# Nanobody design against a bacterial DUF736 protein

The target is a bacterial DUF736 domain-containing protein.

Target sequence: MVPATNSERIITMAITLGTFTKQNDGSFTGTLKTLNVTANLVVVPVDKMSENAPDYRVYAGNGQRYEVGAGWSQVAKSSGETYLNLKIAAPEFGPNWVRARLVKLETPMEDGTSHLALWEPRER

Starting nanobody, numbered sequentially: EVQLVESGGGLVQPGRSLTLSCAASGFSVSTSVMGWYRQAPGKQRELVAAILNERIHYADSVKGRFTISRDNAKNSIYLQMNSLRPEDTALYYCAALDLLTFSTYWGQGTQVTVSS

Predicted structure:
């Protein structure tokens, strides 16, 4: 498995962290699974208050009331398609976070899954 | 300005208890991942306990003996340490990840020494 120096995104198997369904109001609902934790999440669009402010807030817990992260809408350079960069926090991460990319499936699954959350390393 | 100020460390005998406090200013503990880390001489810093909302995580070495808690009105977290052992001797740090900014903060640390 070795990255090339200049190619940025070498063909690396993405690790799927979760499955999500986009709702009519623009929010996403789904589950995120790490080795130790499975969490129900809602990703909710918000109006930007500044250029670098997130486009989304991420909530967890029964009733979806606990903010655990944020998201930024991005455009993939290679395809021009929009995806979401998420930062997700949890107590087992201490003062760190997990990055995930929320990407659209070409065809939704039968259970309604429309997007996958793929693990995104923090460097580059 | 953000500050995290730990207090409550000291010298205690094995089997005794100690409570650490961490007072936060410049951000809210209620919208942050708050935690305690410790570093013994010659060892790497390790997570002891952390809290986010209603979820709590403990290191295996302290489960059942240590309890983290949060007081939103005082903007503080605490670590109740029971049944202390010599291997709990370390410099204990308060740490935070503020979910509004995704900024990380560390305190200066408070020394806990468990010795006969």
């Amino acid at each position: 498995m070795v990255p090339a120096t200049n190619s940025e995104r070498i063909i690396t198997m993405a690790i799927t962290l979760g499955t999500f369904t986009k709702q009519n109001d623009g929010s996403f609902t789904g589950t995120l699974k790490t080795l130790n934790v499975t969490a129900n999440l809602v990703v909710v669009p918000v109006d930007k208050m500044s250029e670098n402010a997130p486009d989304y807030r991420v909530y967890a817990g029964n009733g979806q009331r606990y903010e655990v992260g944020a998201g930024w809408s991005q455009v993939a350079k290679s395809s021009g398609e929009t995806y979401l960069n998420l930062k997700i926090a949890a107590p087992e991460f201490g003062p760190n976070w997990v990055r995930a990319r929320l990407v659209k499936l070409e065809t939704p699954m039968e259970d309604g899954t429309s997007h996958l959350a793929l693990w995104e390393p923090r460097e580059r | 300005e953000v500050q995290l100020v730990e207090s409550g460390g000291g010298l205690v005998q094995p089997g005794r208890s100690l409570t650490l406090s961490c007072a936060a200013s410049g951000f809210s503990v209620s919208t942050s991942v708050m935690g305690w880390y410790r570093q013994a001489p010659g060892k790497q810093r390790e997570l002891v306990a952390a809290i986010l909302n209603e979820r709590i995580h403990y290191a295996d070495s302290v489960k059942g003996r240590f309890t983290i808690s949060r007081d939103n009105a005082k903007n503080s977290i605490y670590l109740q340490m029971n049944s202390l052992r010599p291997e709990d001797t370390a410099l204990y740090y308060c740490a935070a990840l503020d979910l509004l900014t995704f900024s990380t903060y560390w305190g200066q640390g408070t020394q806990v020494t468990v010795s006969s």

All structures and binding effects described here are predicted by computation, and none is an experimental measurement.

## CDR2 at target Pro91 and Tyr66

The first mutant, p.Leu52Ile, alters a CDR2 leucine of the binder that rests against target Pro91. It scores far below the starting design and yields no reliable model of the complex. Since the two side chains are isomers, shape is the likely cause: isoleucine branches closer to the backbone.

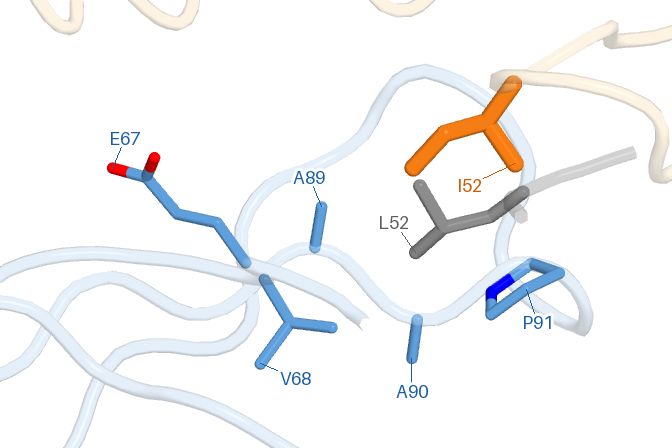
The p.Leu52Ile change, with the old side chain in gray, the new in orange, and target residues including Ala89 and Pro91 in blue. Dashes in these pictures mark polar contacts in a single prediction; the discussion ignores those that don't recur across predictions.

In p.Glu54Met, methionine replaces a CDR2 glutamate lying against target Tyr66. By the score, this mutant is inferior to the starting design. Met54 still touches Tyr66, so the contacts do not explain the loss.

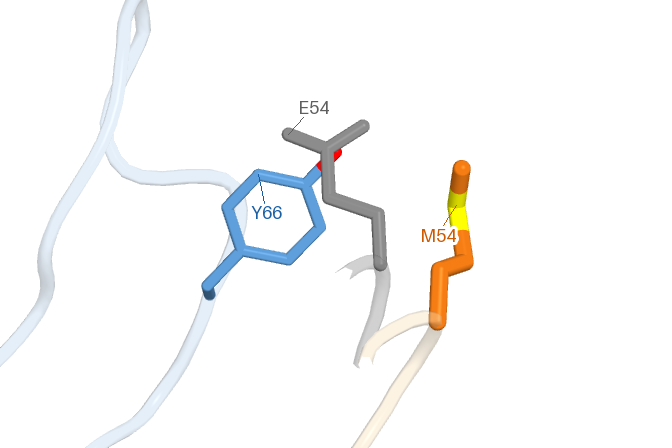
The p.Glu54Met change beside target Tyr66.

The neighboring binder residue, which also touches target Tyr66, is changed in p.Asn53Tyr. This mutant scores above the starting design and becomes the best design so far. Tyr53 keeps the Tyr66 contact and adds a hydrogen bond to the backbone of target Glu67, while several CDR3 contacts shift. The longer side chain probably carries a polar group to a strand that asparagine cannot bond with.

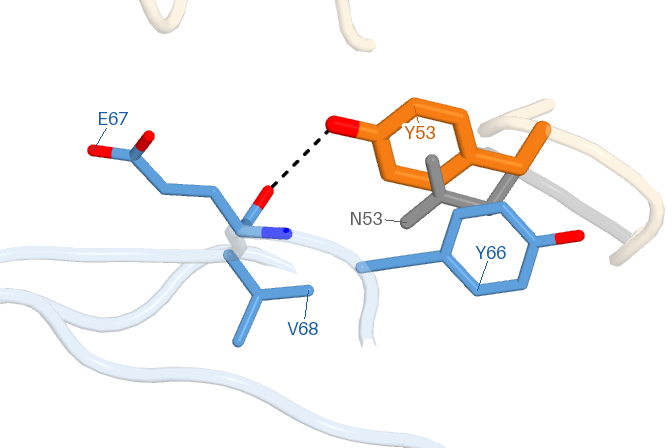
The p.Asn53Tyr change with target Tyr66, Glu67 and Val68.

## CDR3 at target Pro95 and Trp97

Binder Leu97 lies against target Pro95 and Trp97, and p.Leu97Tyr puts an aromatic ring in its place. The result is far inferior by the score to the best design so far. No binding mode is predicted with confidence, possibly because a rigid, hydroxyl-tipped ring does not fit the space that leucine occupies.

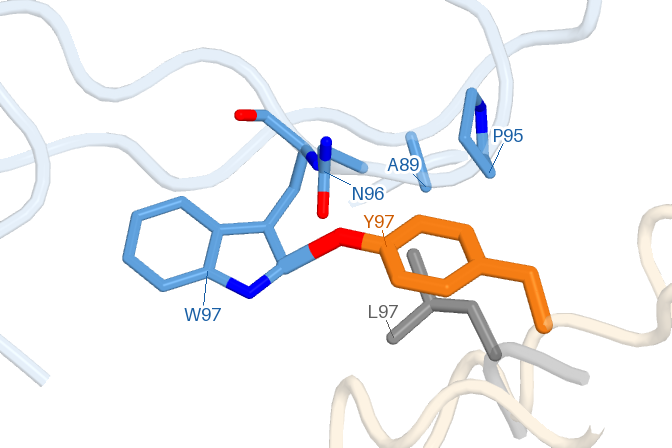
The p.Leu97Tyr change with target Ala89, Pro95, Asn96 and Trp97.

## CDR1 and CDR2 between target Tyr66 and the short helix

In the Tyr53 design, binder Glu54 forms a hydrogen bond with target Tyr66. The mutant p.Glu54Phe scores about level with that design and is not carried forward. Phe54 packs against Tyr66 instead, and binder Phe102 exchanges some of its contacts. These gains and losses may cancel, although it remains unclear why phenylalanine is tolerated here while methionine, in the starting design, is not.

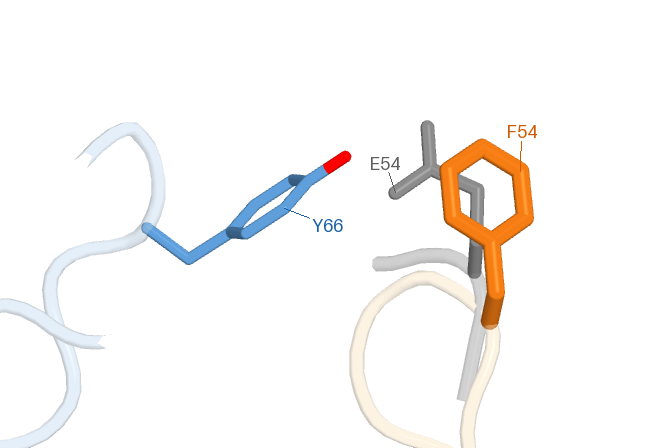
The p.Glu54Phe change next to target Tyr66.

The double mutant p.Ala50Val/p.Tyr53His alters an alanine touching target Pro91 together with the tyrosine that engages target Tyr66 and Glu67. It scores far below the best design so far, and the binder cannot be placed reliably. Valine may crowd Pro91, or histidine may fall short of the Glu67 backbone, but the two effects cannot be separated.

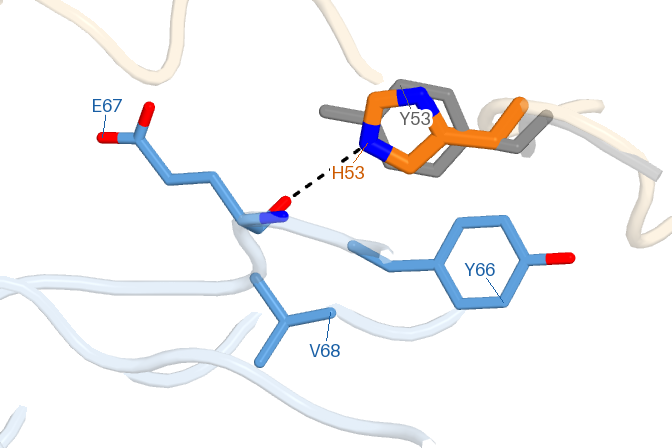
The p.Tyr53His change with target Tyr66, Glu67 and Val68.

In CDR1, p.Val33Ala shortens a side chain that only grazes target Ala89, Ala90, Pro91 and Gly94. This mutant scores below the best design so far. Ala33 makes marginal contact with target Ala89 and Pro95, and binder Thr104 loses its hydrogen bond to the Pro95 backbone. Even a loosely fitting side chain may therefore help to seat this target loop.

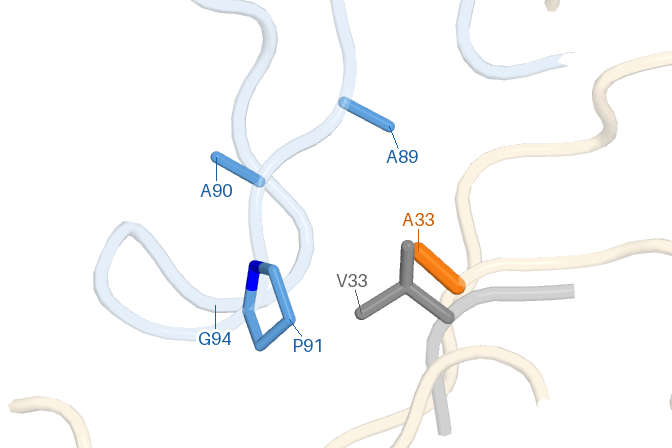
The p.Val33Ala change with target Ala89, Ala90, Pro91 and Gly94.

The change p.Arg55Ile replaces a CDR2 arginine that leans on target Pro91 and forms a salt bridge with Glu92, both in a short helix. By the score, it is inferior to the best design so far. Ile55 retains the proline contact but cannot pair with the glutamate. The lost charge pair probably accounts for the decline, despite a new salt bridge between binder Glu54 and target Arg65.

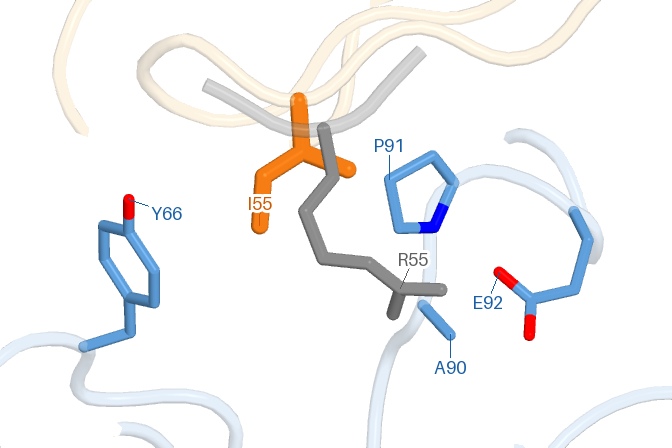
The p.Arg55Ile change with target Tyr66, Ala90, Pro91 and Glu92.

With p.Tyr53Ser, a short hydroxyl side chain replaces the tyrosine that contacts target Tyr66 and bonds to the Glu67 backbone. The mutant scores below the best design so far. Ser53 has no persistent contact with the target, suggesting that a hydroxyl is useful here only when held far enough out.

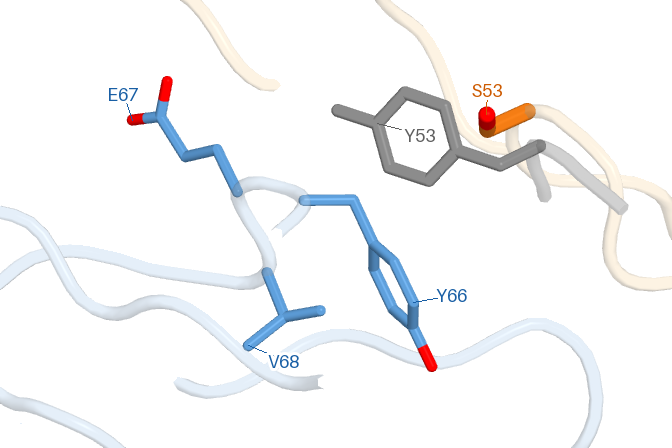
The p.Tyr53Ser change with target Tyr66, Glu67 and Val68.

Binder His57, in CDR2, sits against target Pro91 and Glu92, and p.His57Arg gives it a longer, positively charged side chain. This design scores far below the best design so far and produces no dependable complex. Although a nearby glutamate could attract arginine, the compact histidine ring may fit the helix in a way that charge cannot replace.

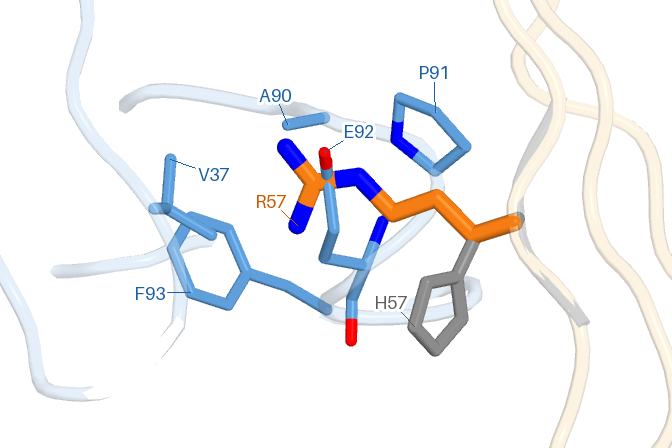
The p.His57Arg change, superimposed on the earlier design's pose, with target Val37, Pro91, Glu92 and Phe93.

## CDR3 and CDR1 on the target strands

The change p.Leu99Phe enlarges a CDR3 residue that touches target Trp97. It proves superior by the score and joins Tyr53 in the best design so far. Phe99 covers target Glu67, Val68, Gly69, Ala89 and Trp97, and its backbone forms a hydrogen bond with target Arg57. Elsewhere, binder Tyr37 gains a bond to the backbone of target Gly94, while Thr104 loses its bond to target Pro95. The broad ring appears to span strands that leucine covers only partly.

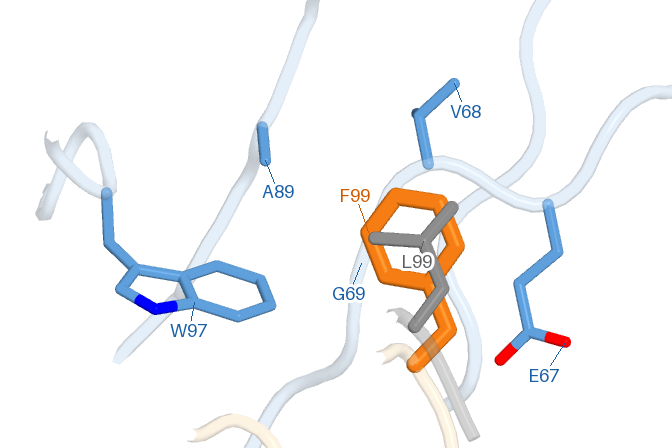
The p.Leu99Phe change with target Glu67, Val68, Gly69, Ala89 and Trp97.

Two loops change together in p.Val33Asn/p.Phe102Tyr. Binder Val33 now touches target Ala89 and Ala90, while binder Phe102 meets target Pro54, Gly69, Ala70, Trp72 and Trp97 and bonds through its backbone to Lys87. The pair scores above the best design so far, and both changes are carried forward. Asn33 keeps the Ala89 contact and forms a hydrogen bond with the backbone of target Gly94. Tyr102 preserves the earlier contacts and adds a hydrogen bond to target Glu67, and binder Thr104 regains its bond to target Pro95. Either new polar group may contribute, but neither is tested alone.

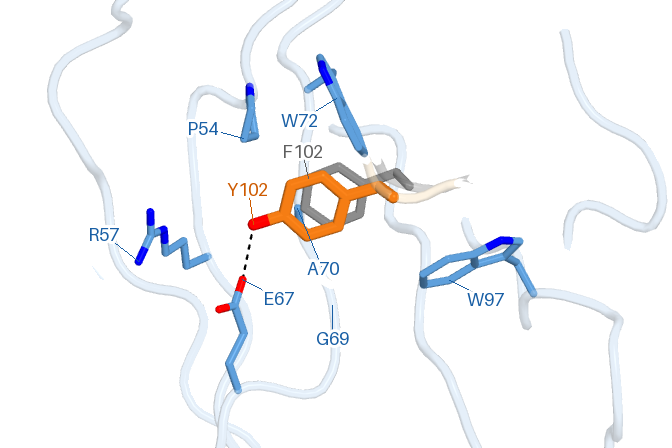
The p.Phe102Tyr change with target residues including Pro54, Glu67, Trp72 and Trp97.

In p.Phe99His, a smaller, polar ring replaces the one covering target Glu67 to Gly69, Ala89 and Trp97. By the score, this mutant is far inferior to the best design so far, and its position on the target is uncertain. A plausible reason is the cost of burying histidine's nitrogens against a largely nonpolar patch.

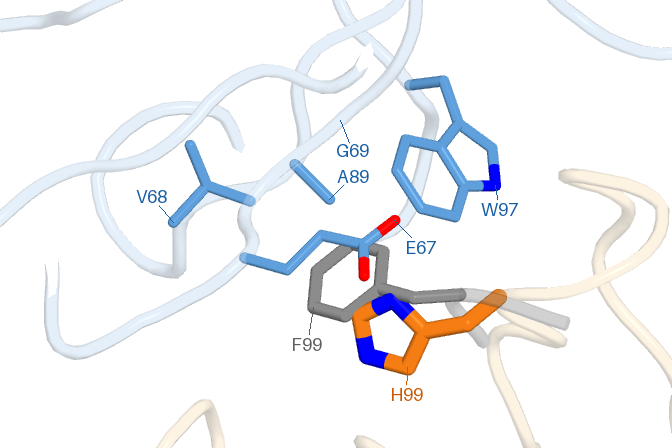
The p.Phe99His change with target Glu67, Val68, Gly69, Ala89 and Trp97.

## CDR2 and CDR3 around target Ala89 and Glu67

Binder Leu52, now against both Ala89 and Pro91 of the target, is enlarged in p.Leu52Tyr. The mutant scores far below the best design so far. Tyr52 instead contacts target Tyr66 and bonds to the Glu67 backbone, a bond that binder Tyr53 loses. Binder Asn33 also loses its hold on target Ala89 and Gly94. As with isoleucine, the site seems to require leucine's particular shape.

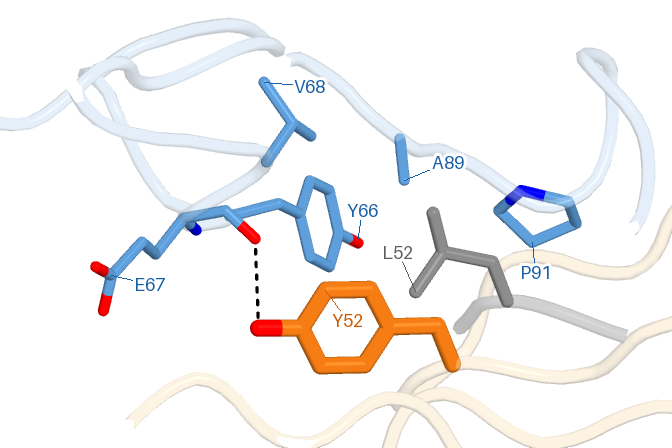
The p.Leu52Tyr change with target Tyr66, Glu67, Val68, Ala89 and Pro91.

The mutant p.Tyr53Trp/p.Leu97Phe enlarges two side chains, the first touching target Tyr66 and Glu67, the second target Ala89, Pro95 and Trp97. It is far inferior by the score to the best design so far, and no convincing complex emerges. Crowding at position 97 would agree with the tyrosine result there, but removal of the Tyr53 hydroxyl could also contribute.

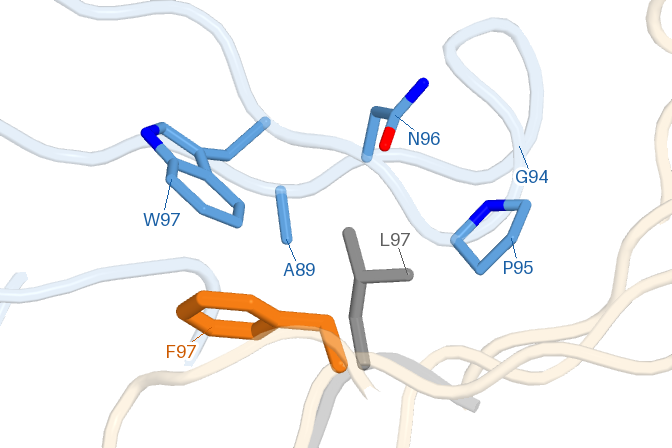
The p.Leu97Phe change with target Ala89 and Gly94 to Trp97.

The reversion p.Phe99Leu removes the ring lying across target Glu67 to Gly69, Ala89 and Trp97. It scores below the best design so far. Leu99 reaches only target Val68 and Trp97, and binder Thr104 loses its bond to target Pro95. The loss is milder than with histidine, suggesting that nonpolar character matters most here and that a broad ring adds to it.

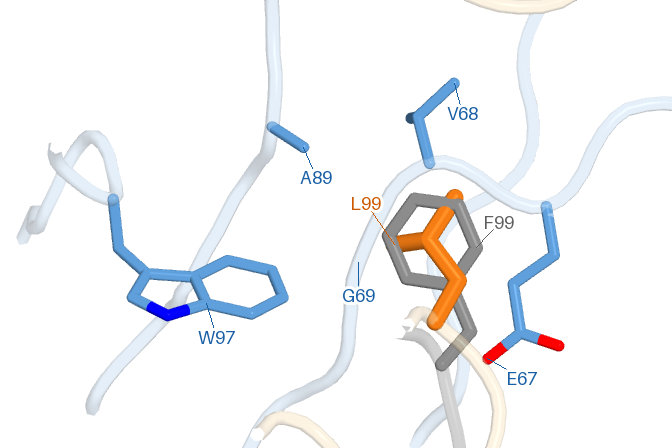
The p.Phe99Leu change with target Glu67, Val68, Gly69, Ala89 and Trp97.

The change p.Tyr53Phe removes only the hydroxyl from the residue that touches target Tyr66 and bonds to the Glu67 backbone. This mutant is inferior by the score to the best design so far. Phe53 stays against Tyr66 but loses Glu67. Together with the serine mutant, this implies that ring and hydroxyl work jointly.

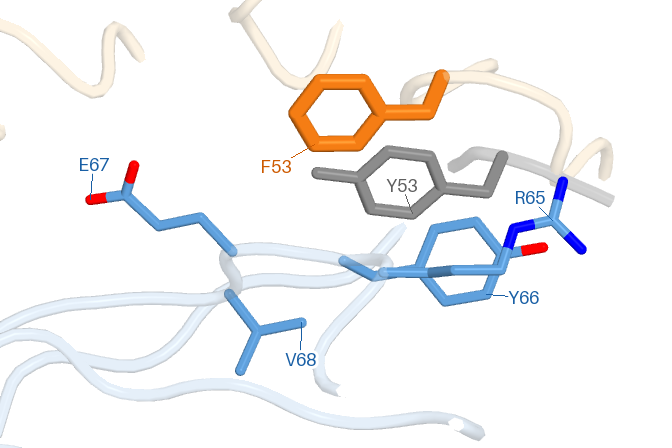
The p.Tyr53Phe change with target Arg65, Tyr66, Glu67 and Val68.

## The interface as a whole

The best design overall is p.Val33Asn/p.Asn53Tyr/p.Leu99Phe/p.Phe102Tyr. It scores far above the starting design, and its interface is predicted with moderate confidence.

Final sequence: EVQLVESGGGLVQPGRSLTLSCAASGFSVSTSNMGWYRQAPGKQRELVAAILYERIHYADSVKGRFTISRDNAKNSIYLQMNSLRPEDTALYYCAALDFLTYSTYWGQGTQVTVSS

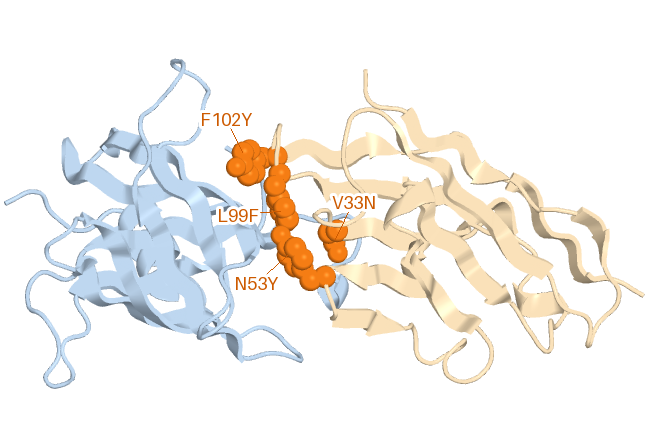
The whole final complex, with the target in pale blue, the binder in pale orange and the side chains that differ from the start as orange spheres.

Along the target strands, the predictions favor aromatic binder residues: tyrosine at 53 to reach the backbone of target Glu67, and phenylalanine at 99 to cover target Val68, Ala89 and Trp97. Binder Asn33 and Tyr102 are favored as a pair, with hydrogen bonds to target Gly94 and Glu67. At the target's Pro91–Glu92 helix, the predictions favor keeping binder Leu52, His57 and the salt-bridging Arg55. Against target Pro95 they favor binder Leu97, accompanied by Tyr37, Thr104 and Trp106, which are not varied.

The same predictions argue against isoleucine or tyrosine at binder position 52, tyrosine and possibly other rings at 97, arginine at 57 and histidine at 99. Shrinking position 33, or removing the hydroxyl at 53 or the charge at 55, also lowers predicted binding, and neither nonpolar replacement at 54 offers a gain.